The site on translation initiation factor 1 (eIF-1/SUI1) posed a problem of mixed chemistry. Its strands offered valine and leucine alongside serine and glutamine, its glycine-rich loops left backbone exposed, and flexible, positively charged side chains lay around them. A binder had to cover the nonpolar surface while finding partners for the polar groups it shielded from water.

Target sequence: MSDKKSKKFNSFEGIVFSTDPDYVYEEHRDNVETLPNNQQNLKVQLDKKQRGGKAVTLITNYVGTEDDLAYLGKMLKTKCGVGGSVKDGEILIQGDFRKKVIELLQKEGYKVKQVGG

Starting binder sequence: SVEAQIDYIDDIALAGSDDVNEVKLAIRTAKSLLAAAKAAGDQFMIKMLNNNLDFLRDALREARKKAGLPPSNQ

Folding the sequences together gives this model.
């Protein structure tokens, strides 16, 4: 008689890939406290130097937990209506959405500077 | 779930991957979702997935180049 608690303790899954589901290797993430929004100084810039020259809006200089950053990234990509990802402490949004991203971030109480163009 | 698949595709499309097979899987997943979006008439999803496929094709090219593989399908 097998005890099949199906894998409900996995992260919320990208089950499309077939890695060994029994093993999850996590980096040690200690208490990186997320700064209050009004104490964060976010930078927004356009990147066209990669990905075949396609435009990507980058949001950088965030201080907080990866989960809080992922939530912010999800809100931004949803409001912009495009694809987006979080990597290496940065939010990436497909396309040139600098103006809309700045407006959204300012509405959430962040201080925001546009960098470059 | 569909949302998780889209998050996975977005991640590969924007961040890339050194694993050619991972990028190929992302492309196949995106094409499957695109077919479903077309059948449902979901114009928002159609636009997003087509844009993702453009990014993923570049990601595949880069992953194959890093692996020393010849260009796929001229």
């Amino acid at each position: 008689m097998s005890d099949k608690k199906s894998k409900k303790f996995n992260s919320f899954e990208g089950i499309v890939f077939s890695t060994d589901p029994d093993y999850v290797y996590e980096e040690h993430r200690d208490n990186v406290e997320t700064l209050p929004n009004n104490q964060q100084n976010l930078k927004v810039q356009l990147d066209k130097k990669q990905r075949g020259g396609k435009a990507v809006t980058l949001i950088t200089n965030y201080v907080g937990t990866e989960d809080d950053l992922a939530y912010l990234g999800k809100m931004l990509k949803t409001k912009c209506g495009v694809g987006g990802s979080v990597k290496d402490g940065e939010i990436l949004i497909q396309g040139d959405f600098r103006k809309k991203v700045i407006e959204l971030l300012q509405k959430e109480g962040y201080k925001v500077k546009q960098v470059g163009g | 779930s569909v949302e998780a698949q889209i998050d996975y595709i977005d991640d590969i499309a924007l961040a890339g991957s050194d694993d050619v097979n991972e990028v190929k899987l992302a492309i196949r997943t995106a094409k499957s979702l695109l077919a479903a979006a077309k059948a449902a008439g979901d114009q928002f999803m159609i636009k997003m997935l087509n844009n993702n496929l453009d990014f993923l094709r570049d990601a595949l090219r880069e992953a194959r180049k890093k692996a020393g593989l010849p260009p796929s399908n001229q």

All structures and binding outcomes described here were predicted by computation, and none was measured in an assay.

The starting binder met the target with helices 1 and 3. On helix 1, E3, D7 and D10 formed salt bridges with the target's helical lysines, K74 and K77, while L14 lay against its strands. On helix 3, N51 and N52 hydrogen-bonded to target Q94, and D54, F55 and D58 faced the target loop bearing R51 and K54. Each trial edited the best design so far, called the incumbent, and was compared with it.

## Trial 1: F55H

The edit F55H replaced a helix 3 phenylalanine that rested against target R51, K54, V56 and Q94. When introduced into this binder, it was predicted to impair binding severely, and the starting design remained the incumbent.

The variant could not be placed reliably on the target. Histidine is smaller and more polar than phenylalanine, so it probably made a poor partner for target V56 and the hydrocarbon stems of the neighbouring side chains.

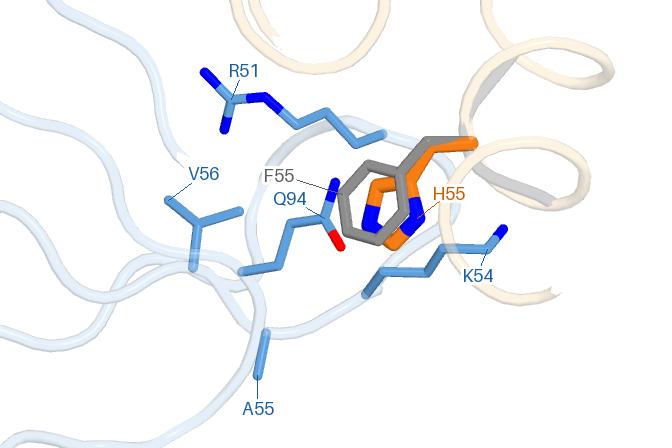
F55H is overlaid on the earlier design's pose near target R51, K54, V56 and Q94, with the old side chain gray, the new one orange and target residues blue. The close-ups each come from a single predicted structure, whose polar contacts are dashed; the description keeps to bonds found in a majority of the models.

## Trial 2: A13L

The edit A13L enlarged a helix 1 alanine that only grazed target R51 and Q94. The A13L variant showed much poorer predicted binding and was set aside.

No dependable arrangement of the complex emerged, so contacts could not explain the loss. One possibility was that the position had room for a methyl group but not for leucine.

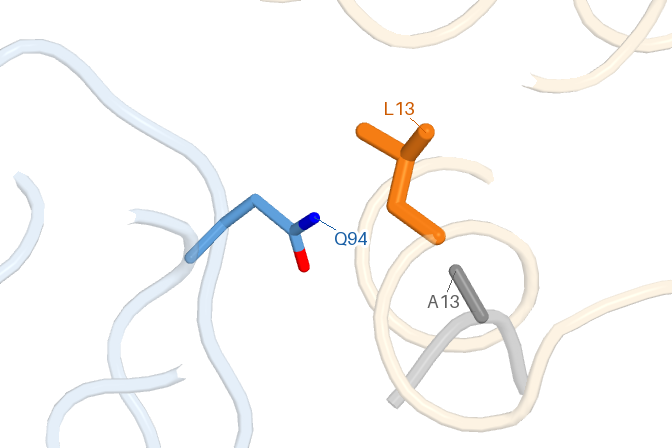
Binder edit A13L is shown beside target Q94.

## Trial 3: A15H

The edit A15H changed another helix 1 alanine, this one touching target K87. Computationally, the binder carrying A15H bound more favorably than the incumbent, and took its place.

H15 kept the contact with target K87, reached L92 and hydrogen-bonded to S85. Its ring offers both a flat packing face and polar nitrogens, a combination that probably suited this partly polar stretch of strand.

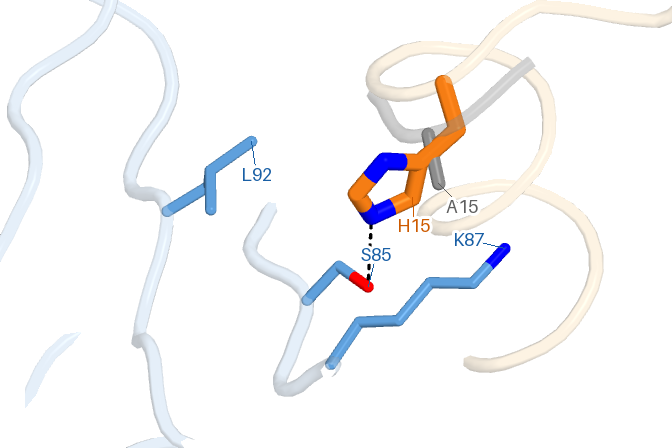
Binder edit A15H is shown with target S85, K87 and L92.

## Trial 4: D11Y and N51Y

These edits put tyrosines in place of two hydrogen-bonding residues: D11 on helix 1, paired with target S85, and N51 on helix 3, paired with target Q94. Relative to the incumbent, the variant was expected to bind worse, and neither edit was kept.

Y11 lay against target K87, and Y51 against target Q94 and G95, but neither retained the original hydrogen bond. The packing apparently failed to repay that loss, although the cost could not be divided between the edits.

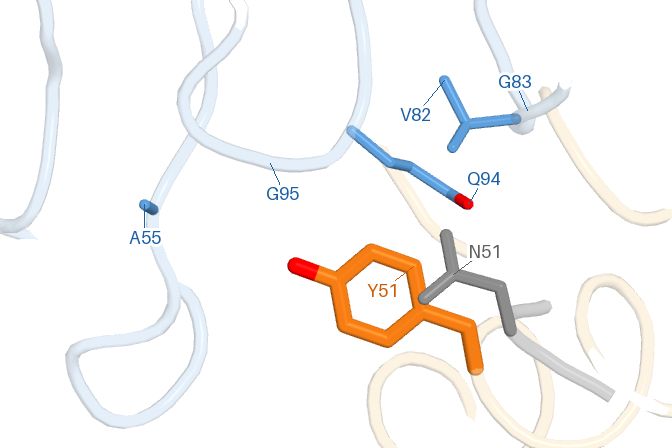
Binder edit N51Y is shown with target V82, G83, Q94 and G95.

## Trial 5: I46V and N52T

On helix 3, I46V shortened a residue with no lasting target contact, and N52T altered a hydrogen-bond partner of target Q94. Following these edits, the modelled complex was far more stable, and both joined A15H in the incumbent.

V46 still made no persistent contact, and T52 still bonded to target Q94. Binder D10 gained a hydrogen bond to that same glutamine and lost its salt bridge with target K77. The helices may have settled differently against the site, but the contacts did not clearly explain so large a gain, and neither edit could be credited alone.

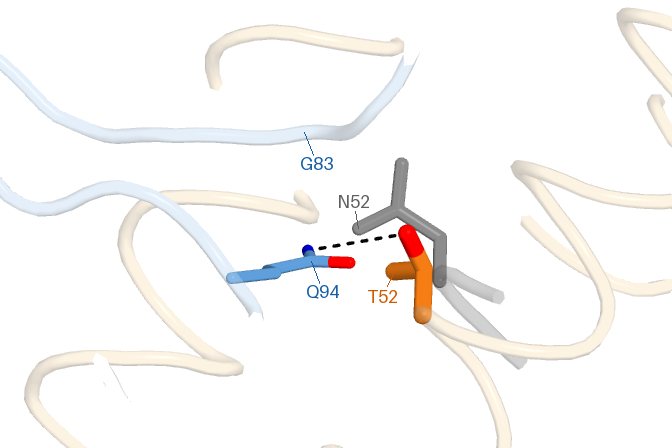
Binder edit N52T is shown with target G83 and Q94.

## Trial 6: E3D and F55A

E3D shortened the helix 1 glutamate that formed a salt bridge with target K74, while F55A removed the ring lying against target R51, K54, V56 and Q94. Introduced together, the edits were predicted to impair binding greatly, and both were dropped.

The calculation gave no trustworthy binding geometry. Loss of the ring was a plausible cause, since alanine could cover little of the same surface, but E3D may also have contributed.

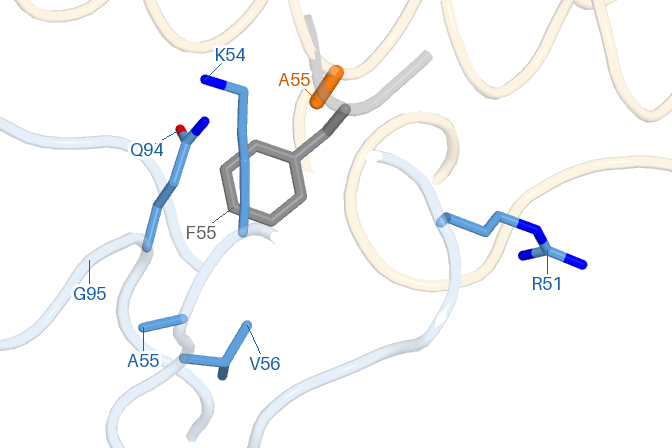
Binder edit F55A is shown with target R51, K54, V56 and Q94.

## Trial 7: L14S and D58Y

L14S replaced the helix 1 leucine that covered target G84, S85, L92 and Q94 and bonded through its backbone to R51. D58Y replaced a helix 3 aspartate that touched target R51 and hydrogen-bonded to the backbone of G52. The double variant showed far poorer computed binding, so the incumbent stood.

S14 kept the backbone bond and added a hydrogen bond to target Q94, but packed only against L92. Y58 touched target R51 and G52 without the aspartate's hydrogen bond. Among other shifts, binder D11 lost its bond to target S85. Reduced nonpolar coverage of the strands was a likely cause, though the trial did not isolate it.

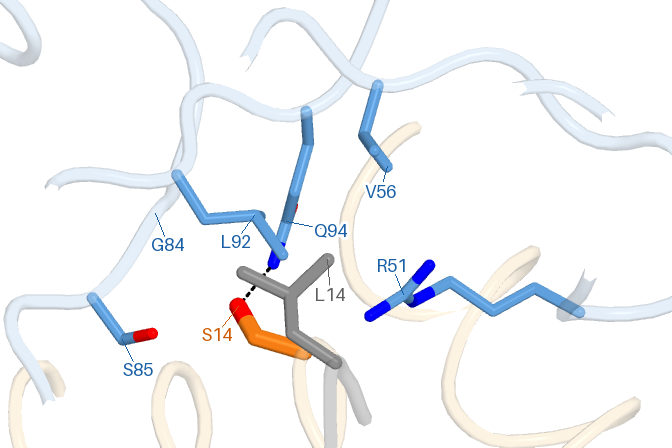
Binder edit L14S is shown with target R51, G84, S85, L92 and Q94.

## Trial 8: L14Y

The single edit L14Y placed an aromatic ring where leucine met target G84, S85, L92 and Q94. Computationally, the binder carrying L14Y bound much less favorably than the incumbent and was discarded.

Y14 reached target G83 and left S85. Nearby, binder D10 lost its contact with target G83 and its hydrogen bonds to Q94 and the G84 backbone. The larger ring probably crowded this aspartate, at a cost that a new salt bridge between binder D11 and target K87 did not offset.

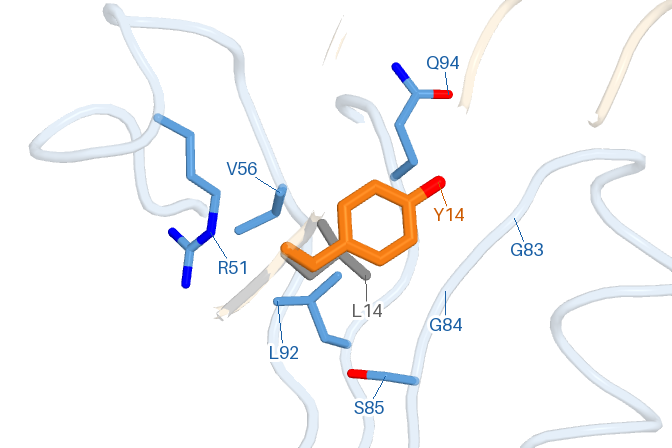
Binder edit L14Y is shown with target G83, G84, S85, L92 and Q94.

## Trial 9: F55S

F55S put a small polar residue in place of the ring that contacted target R51, K54, V56 and Q94. Relative to the incumbent, F55S was predicted to bind far worse, and it was not retained.

The binder found no well-defined position on the target. As with histidine, the result suggested that this patch needed a substantial nonpolar side chain, despite the charged tips of the residues lining it.

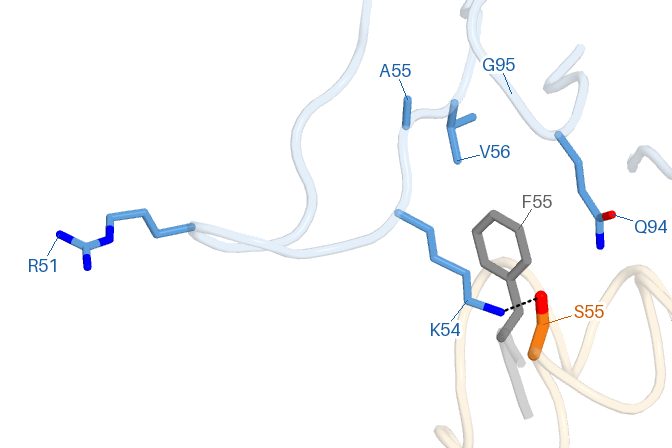
Binder edit F55S is shown with target R51, K54, V56 and Q94.

## Trial 10: F55W

F55W offered a larger aromatic group to the phenylalanine's partners, target R51, K54, V56 and Q94. Following F55W, the modelled complex was much less stable, and phenylalanine stayed.

W55 lost target R51 while keeping the other partners. Binder D10 and T52 both lost their hydrogen bonds to target Q94, although D10 regained its salt bridge with target K77. Tryptophan's bulk probably shifted the interface, implying that shape mattered here as well as nonpolar character.

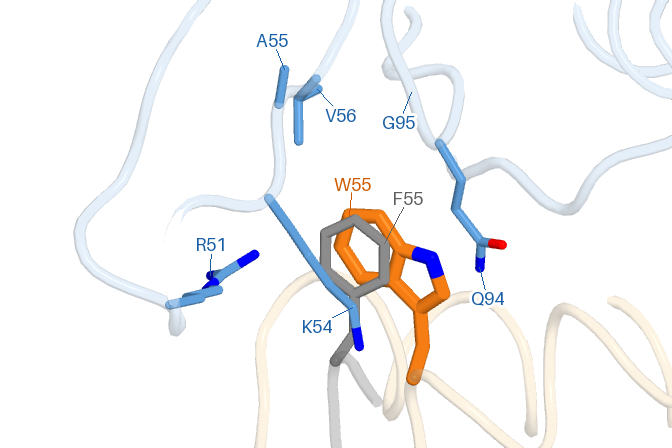
Binder edit F55W is shown with target R51, K54, V56 and Q94.

## Trial 11: M48Y and D58Y

On helix 3, M48Y replaced a methionine touching target V82, and D58Y replaced the aspartate that engaged target R51 and the G52 backbone. When introduced into this binder, the pair impaired predicted binding and was rejected.

Y48 contacted target V82 and G83, while Y58 lay against target R51 and G52 and preserved the backbone hydrogen bond. Binder D7 and D10 gained salt bridges, but D10 lost its bond to target Q94. That loss may have mattered, yet the contacts, mostly gains, offered no clear explanation.

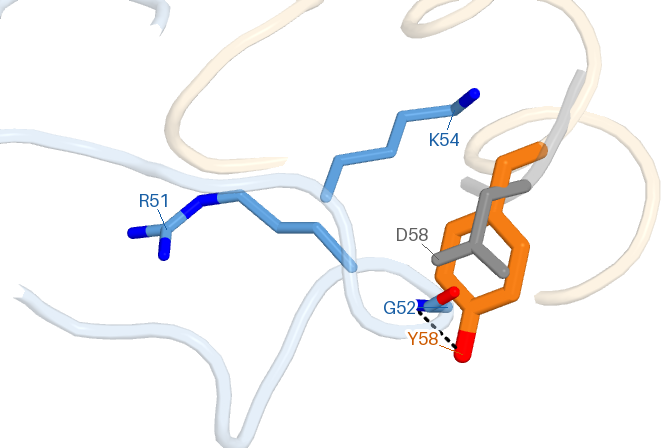
Binder edit D58Y is shown with target R51, G52 and K54.

## Trial 12: F44R

F44R exchanged a helix 3 phenylalanine, which leaned on target G81, for a charged residue. The F44R variant showed better predicted binding and became the incumbent.

R44 had no sustained contact with the target, so no new interaction accounted for the gain. Arginine may simply have suited a water-exposed position at the edge of the interface better than a nonpolar ring did.

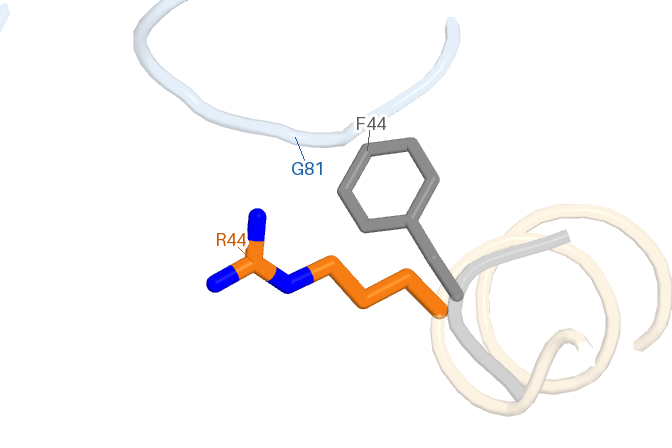
Binder edit F44R is shown with target G81.

## Trial 13: H15Q

H15Q replaced the helix 1 histidine that hydrogen-bonded to target S85 and touched K87 and L92. Computationally, the binder carrying H15Q bound comparably to the incumbent, which therefore kept histidine.

Q15 preserved the interactions with target S85 and K87 but not L92, while binder D7 and D10 gained salt bridges. Glutamine has a reach and hydrogen-bonding ability similar to histidine's, and these seemed more important than the ring itself.

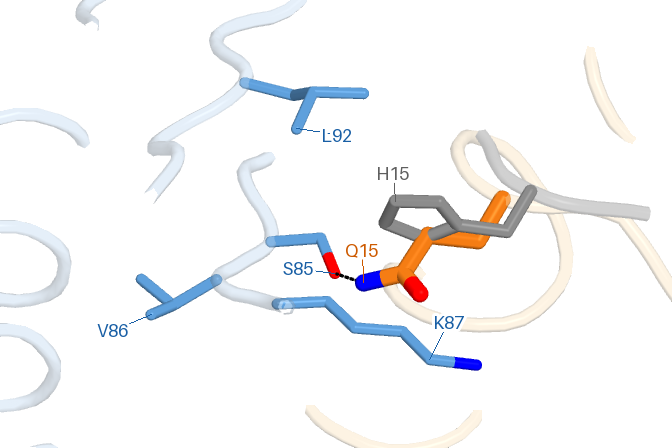
Binder edit H15Q is shown with target S85, K87 and L92.

## Trial 14: D58P

D58P put proline into helix 3, where aspartate touched target R51 and hydrogen-bonded to the G52 backbone. Relative to the incumbent, D58P was expected to bind about equally well, and it was not carried forward.

P58 nestled against target R51 and G52 with no hydrogen bond. Although proline often disrupts helices, it appeared tolerable here, and its compact ring may have made up for the missing polar interaction.

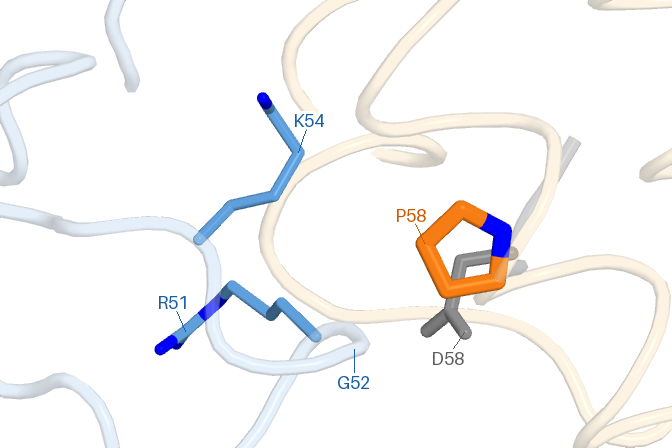
Binder edit D58P is shown with target R51, G52 and K54.

## Trial 15: T52Q and D58W

T52Q lengthened a helix 3 hydrogen-bond partner of target Q94, and D58W enlarged the residue beside target R51 and G52. Following these edits, the complex was computed to be far less stable, leaving the incumbent unchanged.

Q52 still bonded to target Q94, but W58 touched only target R51. Binder M48 and D54 also lost their contacts with target G83 and K54, respectively. Added bulk at either edited position could have eased helix 3 away from the target.

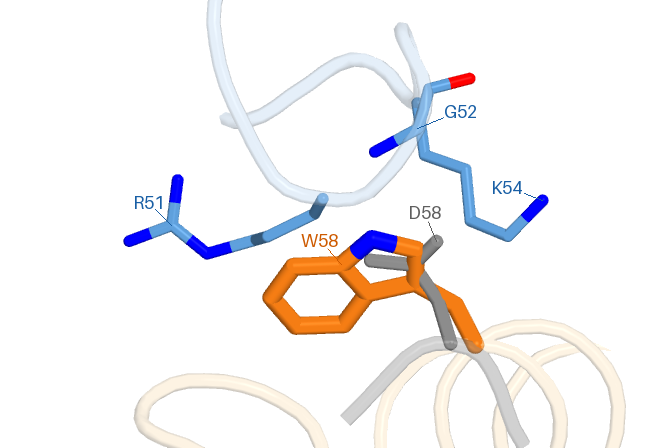
Binder edit D58W is shown with target R51, G52 and K54.

## Trial 16: E3D and F55L

E3D shortened the salt-bridge partner of target K74, and F55L substituted an aliphatic side chain for the ring against target R51, K54, V56 and Q94. Introduced into the incumbent, these edits were predicted to impair binding, and neither was adopted.

D3 no longer held target K74. L55 retained target R51, K54 and Q94 but missed V56, which binder L14 now touched. Unlike the earlier pairing of E3D with alanine, this variant kept a defined pose, suggesting that leucine partly replaced the ring. Either shortened side chain could have caused the decline.

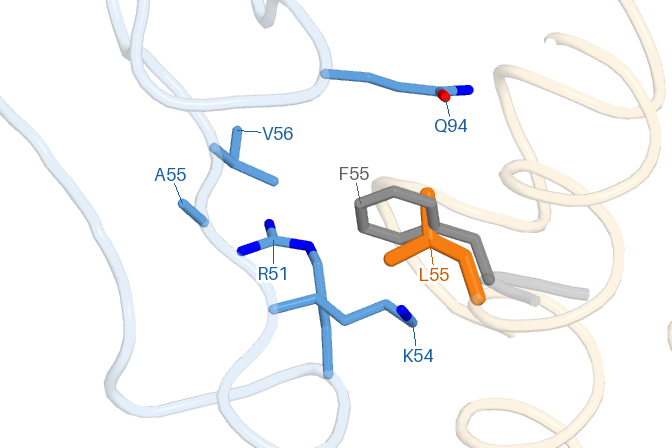
Binder edit F55L is shown with target R51, K54, V56 and Q94.

## The resulting design

The best design overall was the incumbent from trial 12, carrying A15H, F44R, I46V and N52T. It was predicted to bind far better than the start, and its interface was modelled with confidence.

Final binder sequence: SVEAQIDYIDDIALHGSDDVNEVKLAIRTAKSLLAAAKAAGDQRMVKMLNNTLDFLRDALREARKKAGLPPSNQ

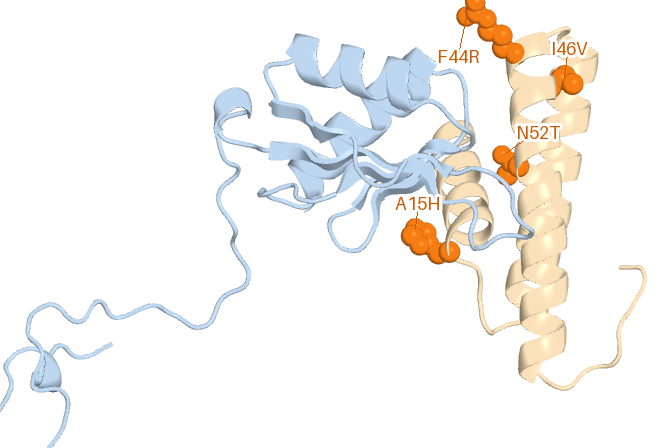
The whole final complex is shown with the target pale blue, the binder pale orange and the side chains that differ from the start as orange spheres.

The predictions favored a binder built around two closely fitted nonpolar residues: leucine at position 14, over the target's strands, and phenylalanine at 55, against target R51, K54, V56 and Q94. Around them, the best design used polar side chains of modest size. Binder D10 bonded to the backbone of target G84, D11 and H15 to target S85, and N51 and T52 to target Q94, while E3 and D7 paired with the target's helical lysines. Glutamine served about as well as histidine at binder position 15, arginine was preferred to phenylalanine at 44, and V46 and T52 were favored as a pair.

The predictions argued against smaller, more polar or bulkier replacements at binder positions 14 and 55, and against leucine in place of A13. Large aromatics at 11, 48, 51 and 58 also fared poorly, though only in paired edits. Overall, they favored side chains sized to cover the target's nonpolar patches while leaving the surrounding hydrogen bonds intact.